Ranking nanobody variants against an Lrp/AsnC family regulator

The target is an Lrp/AsnC family transcriptional regulator from Chloroflexota. Its site consists mainly of a helix bearing acidic and hydrophobic side chains, a largely nonpolar loop, and a strand whose backbone is open to hydrogen bonding. All structures and outcomes here are computed, with each effect judged by a predicted interface score and nothing measured in a laboratory.

Target sequence: MVMDKKDRQILEVLQQDGRIAHTRLAEIVDLSAPAVLARVRKLEEQGIIQGYQAIVDPASVGNPLICYVGVTLVHHQREPLQQVSARIREFPQVLEAYHLTGSTDYLLKVAVPSIQALENFLMEELTIIPGVDKVHTSMVLSAIKTNGVVPVEVGEESSNGYHVMGNGR

Starting nanobody sequence: QGQLVESGGGLVQPGGSLRLSCADAGSTFSTSAIAWYRQAPGKERELVARIDPDGSTNYADFVKGRFTISRDNAKSTLYLQMNSLKPEDTAMYYCARFQKEGFDYTAYWGQGTRVTVSA

The predicted pose of the binder on its target:
Amino acid sequence: MVMDKKDRQILEVLQQDGRIAHTRLAEIVDLSAPAVLARVRKLEEQGIIQGYQAIVDPASVGNPLICYVGVTLVHHQREPLQQVSARIREFPQVLEAYHLTGSTDYLLKVAVPSIQALENFLMEELTIIPGVDKVHTSMVLSAIKTNGVVPVEVGEESSNGYHVMGNGR
Amino acid sequence: QGQLVESGGGLVQPGGSLRLSCADAGSTFSTSAIAWYRQAPGKERELVARIDPDGSTNYADFVKGRFTISRDNAKSTLYLQMNSLKPEDTAMYYCARFQKEGFDYTAYWGQGTRVTVSA
């Protein structure tokens, strides 16, 4: 799919207000409501729009402590990698988890209700997973920016079909 | 940091007993939580028992009073007394030491000792 300037505008608006009415979105991007609906559905079908979720304030629902936890594995044990990833997916306190290049193998975003809950999670759940070597924890003191809008690159239009991935900012 | 070396495994009949030992050359034995884990063939490694520096213990549900974990800080040695052994207890048994510095943790694992329970 080649994204054009209207697709960029749609994505930019939806990333800030996912509940916007299609008629209002159509006014903003200067399209008809049916045209906006068709474009949004196509972006969803193509997986460019991956979904819609409520953004919840963790402190308001009893999880005021946010931290980032780096996990290092024992490099000579290959079998635990699948087990570690599978176990991490099951932790409800883990909001995000990434397998990284470099010296840290996994980076987890964790939300917990208290310091005691954090210590219990680190000691009793995370560190004891076979193959875990080290856990390094960074507490979030304040959020500077969250839920950033992903910059949308516009594809360069070309010949019939007009499908070229370019730098149409 | 130290090495962990398990011993005391072997072949035993159902209903029998074994005492596992874990020697830890590390300097942080007395200030660390230390645990026994086991892994049967084709299964995931699971906690058997843990003992904290203050002597508090935690046992997996399947233990049901049959095993006793203990530590000797003077000898830097962890023990697992295993009684009323069942064929289901057949596994490789590992000791692990968990060193804490604030919210940073380091895990040290032994090489394991094999326990086989069969008629």

Numbering runs sequentially along each chain, not by an antibody scheme. The binder's third complementarity-determining region, CDR3, lies along target strand residues Asp133 to Thr137 and reaches the helix and loop. CDR2 faces the helix, while framework residues Tyr37 and Arg45 rest on the loop. Each round edits the running best, initially this starting nanobody.

Round 1 makes Tyr105→Leu in CDR3. The tyrosine lies against target Leu122, Met123 and Thr127, and its backbone pairs with target Val135. The edit is expected to reduce affinity and is dropped. The variant cannot be placed reliably, but leucine plausibly covers this mostly nonpolar patch less well than a broad ring.

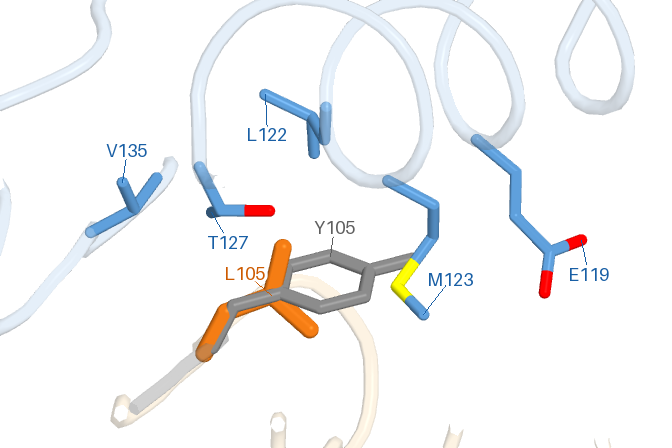
Tyr105→Leu near target Leu122, Met123, Thr127 and Val135, with the old side chain gray, the new one orange and target residues blue. In every panel, a dashed line is a polar contact in that particular model; the description keeps to bonds found in a majority of the models.

Round 2 makes Asp52→Arg in CDR2, where the aspartate has no lasting contact with the target. The variant is superior by the score and becomes the running best. Arg52 forms a salt bridge with target Glu124, suggesting that a long, positive side chain suits this acidic stretch better than a short, negative one.

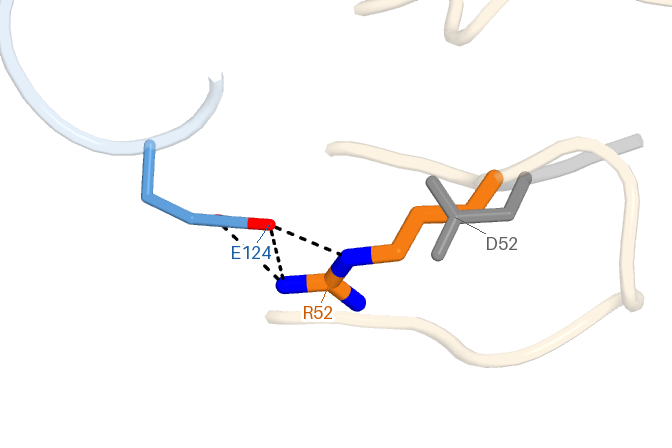
Asp52→Arg beside target Glu124.

Round 3 tries Asp104→Leu in CDR3. The aspartate rests against target His136 and hydrogen-bonds to both it and the backbone of Thr137. Affinity is expected to fall, so aspartate stays. Leucine still touches His136, but the binder shifts and, despite new contacts elsewhere, loses its Arg52 salt bridge. The nonpolar side chain's inability to hydrogen-bond is a likely cause.

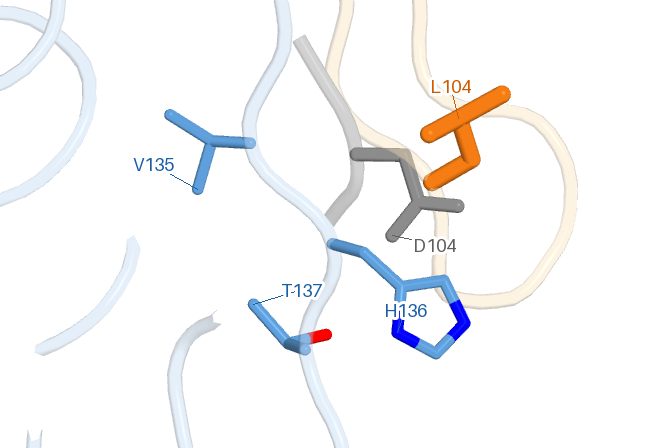
Asp104→Leu with target Val135, His136 and Thr137.

In round 4, Arg50→Lys replaces a CDR2 residue that forms a salt bridge with target Glu124. The result is inferior by the score and is set aside. Lysine keeps that bridge and reaches target Asn120 and Met123, but the pose moves and binder Arg52 loses its own bridge. Side-chain shape therefore seems to matter along with charge.

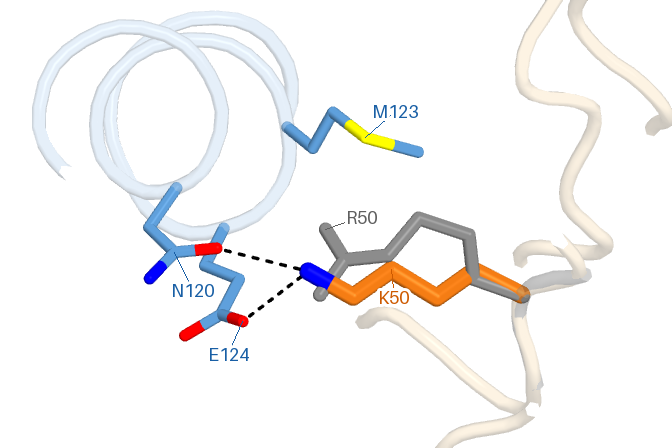
Arg50→Lys near target Asn120, Met123 and Glu124, with the old binder laid onto the new pose.

Round 5 combines Phe98→Tyr + Thr106→Val + Ala107→Arg in CDR3. The phenylalanine touches target Thr127 and Ile128, the threonine touches target Lys134, and the alanine pairs its backbone with target Asp133. The combination is expected to reduce affinity greatly and is discarded. No dependable pose emerges. Added bulk or polarity may disturb the fit, but no single edit can be blamed.

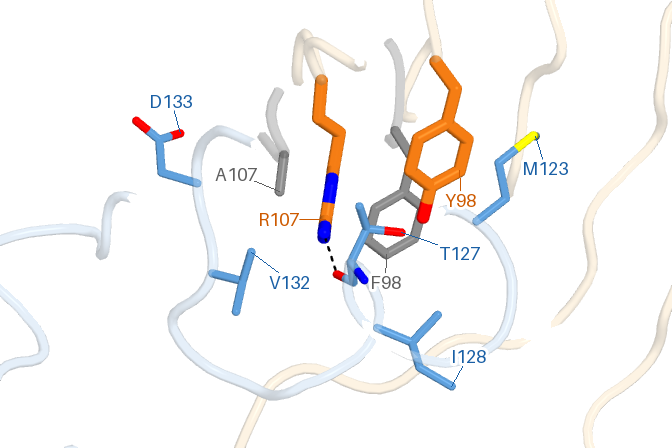
Ala107→Arg and Phe98→Tyr with target Met123, Thr127, Ile128, Val132 and Asp133.

Round 6 makes Asp104→Glu, lengthening the side chain that bonds to target His136 and Thr137. By the score it is inferior, and the running best stands. Glutamate touches His136 without those hydrogen bonds, and the shifted binder loses its Arg52 salt bridge. Since the charge is unchanged, aspartate's shorter reach is probably what fits.

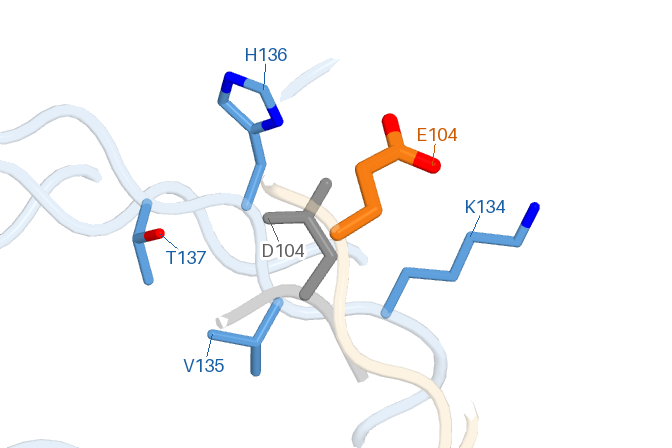
Asp104→Glu along target Lys134 to Thr137.

Round 7 joins Arg52→Lys + Phe98→Trp + Phe103→Tyr. Binder Arg52 pairs with target Glu124, Phe98 meets target Thr127 and Ile128, and Phe103 in CDR3 lies against target Ile115, Leu118, Leu122 and Thr137. Predicted affinity is about unchanged, and the edits are not kept. Lysine preserves the salt bridge, tryptophan touches target Thr127, Val132 and Asp133, and tyrosine touches target Ile115, Glu119 and Thr137. These conservative changes may each be tolerated, or their effects may cancel.

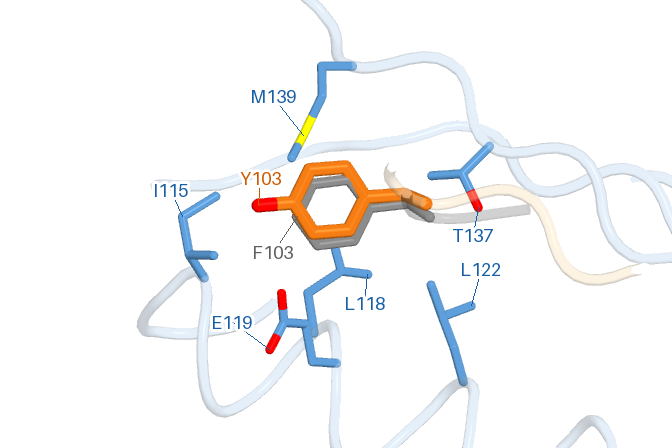
Phe103→Tyr among target Ile115, Leu118, Glu119, Leu122, Thr137 and Met139.

Round 8 tests Asp104→His at the binder's link to target His136 and Thr137. The edit is expected to reduce affinity and is not retained. Its pose is too uncertain to interpret, though a bulkier, mostly neutral ring seems unlikely to reproduce aspartate's hydrogen bonds.

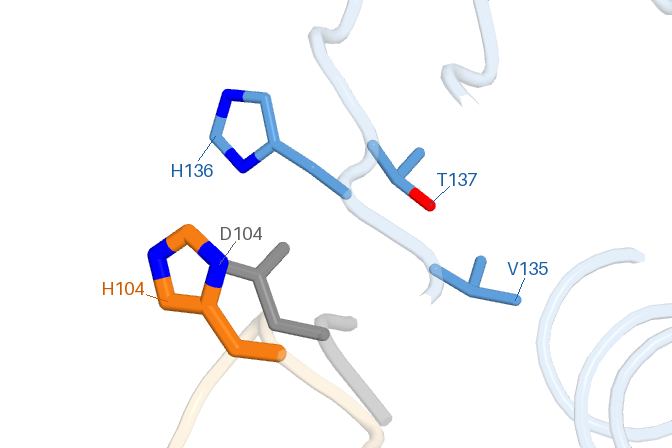
Asp104→His near target Val135, His136 and Thr137, with the variant laid onto the earlier design's pose.

In round 9, Asp104→Ile puts a branched hydrocarbon in place of the same hydrogen-bonding group. This variant is inferior by the score, so aspartate remains. Isoleucine only leans on target His136, and as the binder moves, its Phe103 leaves target Ile115, Leu118 and Leu122. Nonpolar contact apparently cannot replace the lost bonds.

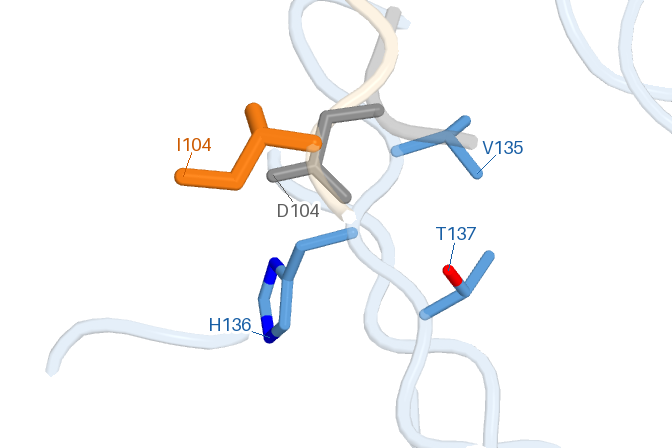
Asp104→Ile with target Val135, His136 and Thr137.

Round 10 makes Asp104→Met, exchanging the partner of target His136 and Thr137 for a flexible, nonpolar residue. Reduced affinity is expected, and the edit is dropped. Methionine touches His136 without hydrogen bonding, while the pose shifts and binder Arg52 loses its salt bridge. Together, these substitutions suggest that aspartate's bonds help align the whole binder.

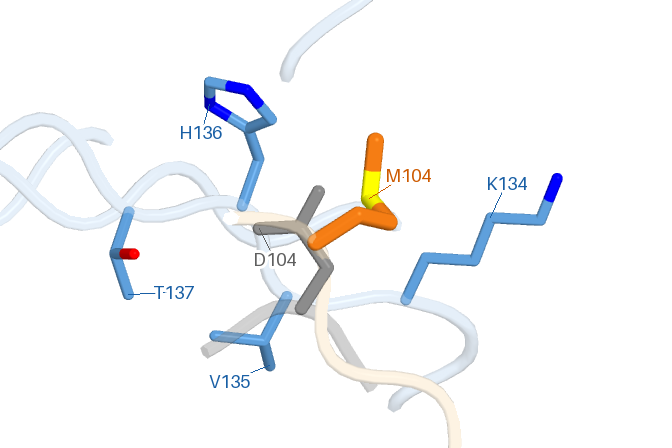
Asp104→Met along target Lys134 to Thr137.

Round 11 combines Arg50→Lys + Phe98→Tyr + Tyr105→Asn. On the target, the arginine pairs with Glu124, the phenylalanine meets Thr127 and Ile128, and the tyrosine covers Leu122, Met123 and Thr127. The variant is far inferior by the score and is discarded. It has no trustworthy pose. Lys50 is unfavorable alone and a small, polar Asn105 probably forfeits packing, but each edit's share is unknown.

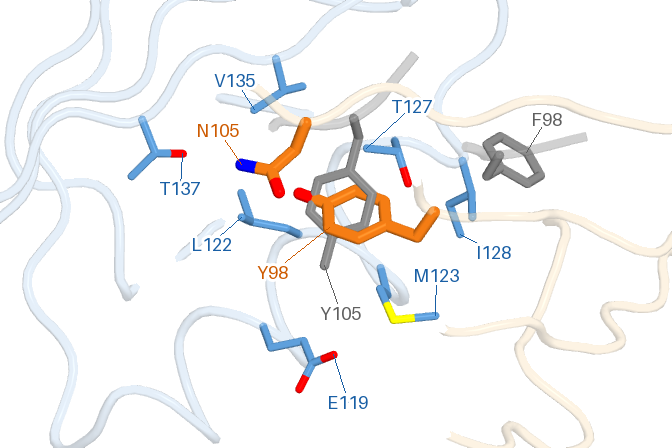
Tyr105→Asn and Phe98→Tyr near target Leu122, Met123, Thr127, Ile128 and Val135.

Round 12 makes Phe98→Pro, removing the aromatic ring that meets target Thr127 and Ile128. The edit is expected to enhance affinity and joins Arg52 in the running best. Proline keeps those contacts and adds target Met123. Binder Phe103 gains backbone pairing with target Thr137 while leaving Ile115 and Leu118, and binder Arg50 trades its salt bridge with target Glu124 for a bond to that residue's backbone. A compact, rigid residue may let CDR3 settle more snugly.

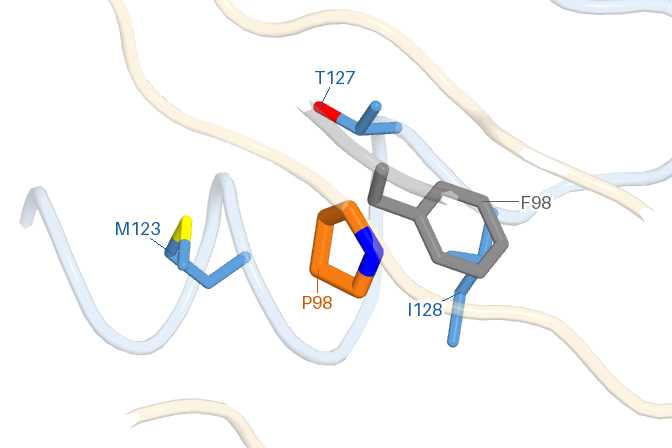
Phe98→Pro with target Met123, Thr127 and Ile128.

Round 13 tries Phe103→Ser, at a residue that now holds target Thr137 through its backbone alone. The variant is level with the running best by the score and is not adopted. Serine makes the same hydrogen bonds, so the ring appears dispensable in this pose.

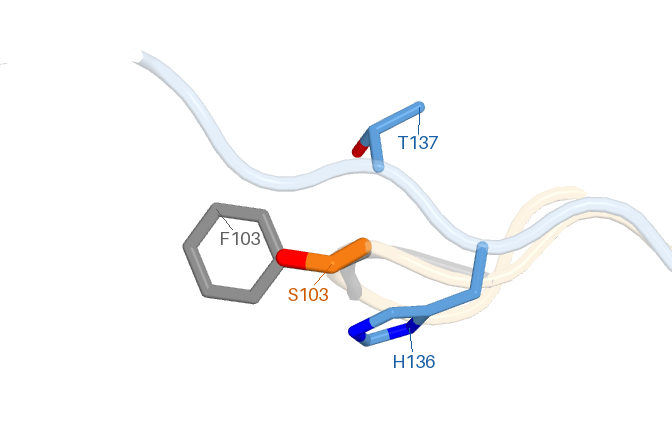
Phe103→Ser beside target His136 and Thr137.

Round 14 makes Thr28→Ala in CDR1, where threonine has no consistent target contact. Affinity is expected to stay about the same, and threonine is kept. Alanine likewise finds no partner, which probably explains the indifference.

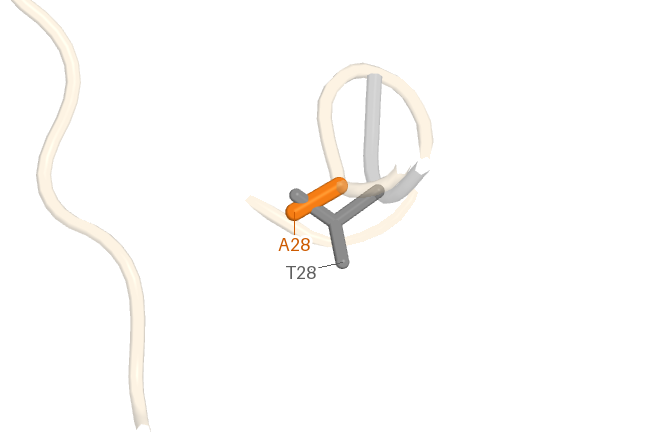
Thr28→Ala, with no target residue near enough to draw.

Round 15 joins Arg50→Tyr + Pro98→Met + Asp104→Tyr. On the target, the arginine bonds to the Glu124 backbone and bridges to Glu125, the proline touches Met123, Thr127 and Ile128, and the aspartate bonds to His136. A large reduction in affinity is expected, and the set is rejected. In a shifted pose, Tyr50 meets target Asn120, Met123 and Glu124, Met98 retains only target Met123, and Tyr104 has no stable partner. The losses may add up, but their effects cannot be separated.

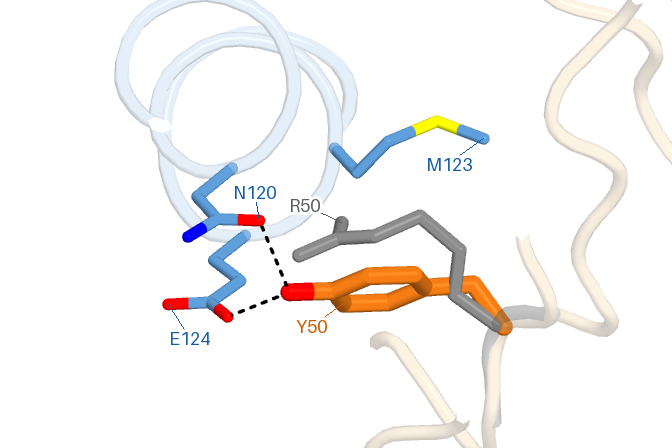
Arg50→Tyr near target Asn120, Met123 and Glu124, with the old binder laid onto the new pose.

In round 16, Arg52→Tyr replaces a side chain that both rests on target Glu124 and forms a salt bridge with it. The score rates the variant inferior, so arginine stays. Tyrosine keeps the packing but has no positive charge, which points to the salt bridge as this position's main contribution.

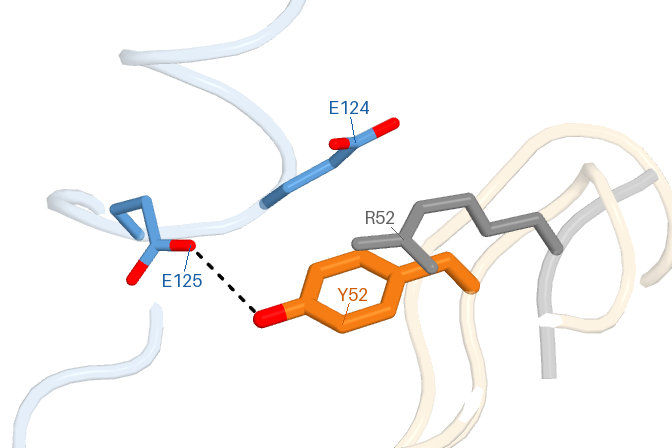
Arg52→Tyr beside target Glu124 and Glu125.

Round 17 combines Thr28→Gly + Ala33→Phe + Phe103→Ser. In CDR1, Thr28 has no steady partner and Ala33 only grazes target Glu124, while binder Phe103 bonds through its backbone to target Thr137. The combination is expected to enhance affinity and becomes the running best. Phe33 lies against target Met123 and Glu124, Ser103 keeps the backbone bonds, and Gly28 gains no contact. The added packing is a plausible explanation, since Ser103 alone is neutral, but neither CDR1 edit is tested by itself.

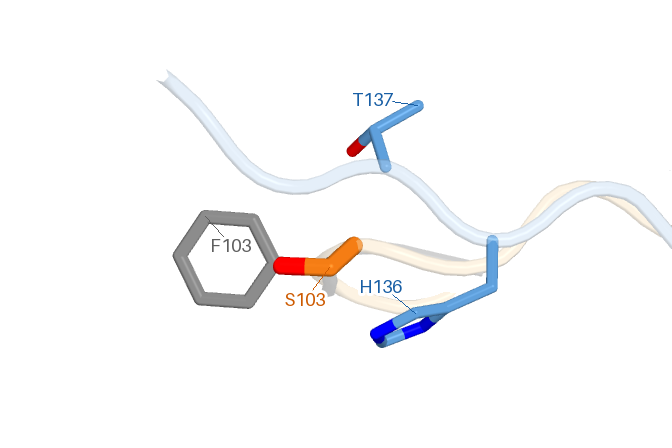
Phe103→Ser, one of the combined edits, with target His136 and Thr137.

The overall best is the round 17 design, carrying Thr28→Gly + Ala33→Phe + Asp52→Arg + Phe98→Pro + Phe103→Ser. It is far superior to the start by the score, although its interface is predicted with only moderate confidence.

Its sequence: QGQLVESGGGLVQPGGSLRLSCADAGSGFSTSFIAWYRQAPGKERELVARIRPDGSTNYADFVKGRFTISRDNAKSTLYLQMNSLKPEDTAMYYCARPQKEGSDYTAYWGQGTRVTVSA

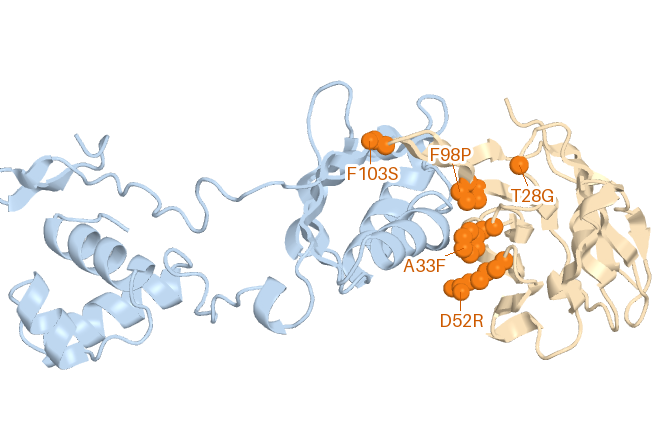
The whole final complex, with the target pale blue, the binder pale orange and side chains that differ from the start as orange spheres.

The predictions favor a binder whose CDR3 backbone, at positions 103, 105 and 107, pairs with target Thr137, Val135 and Asp133. Along this segment they prefer a short, acidic Asp104 facing target His136 and Lys134, and a broad Tyr105 over target Leu122, Met123 and Thr127. Compact Pro98 suits the junction of helix and loop, and with it in place position 103 needs no ring. Framework Tyr37, Arg45 and Trp109 cover the loop around target Pro130.

Against the helix, the predictions favor positive charge, with binder Arg50, Arg52 and Lys100 meeting target Glu125, Glu124 and Glu119, and they accommodate an aromatic residue at binder position 33. They argue against acidic or neutral aromatic residues at 52, lysine at 50, leucine at 105, and longer, bulkier or nonpolar replacements for Asp104.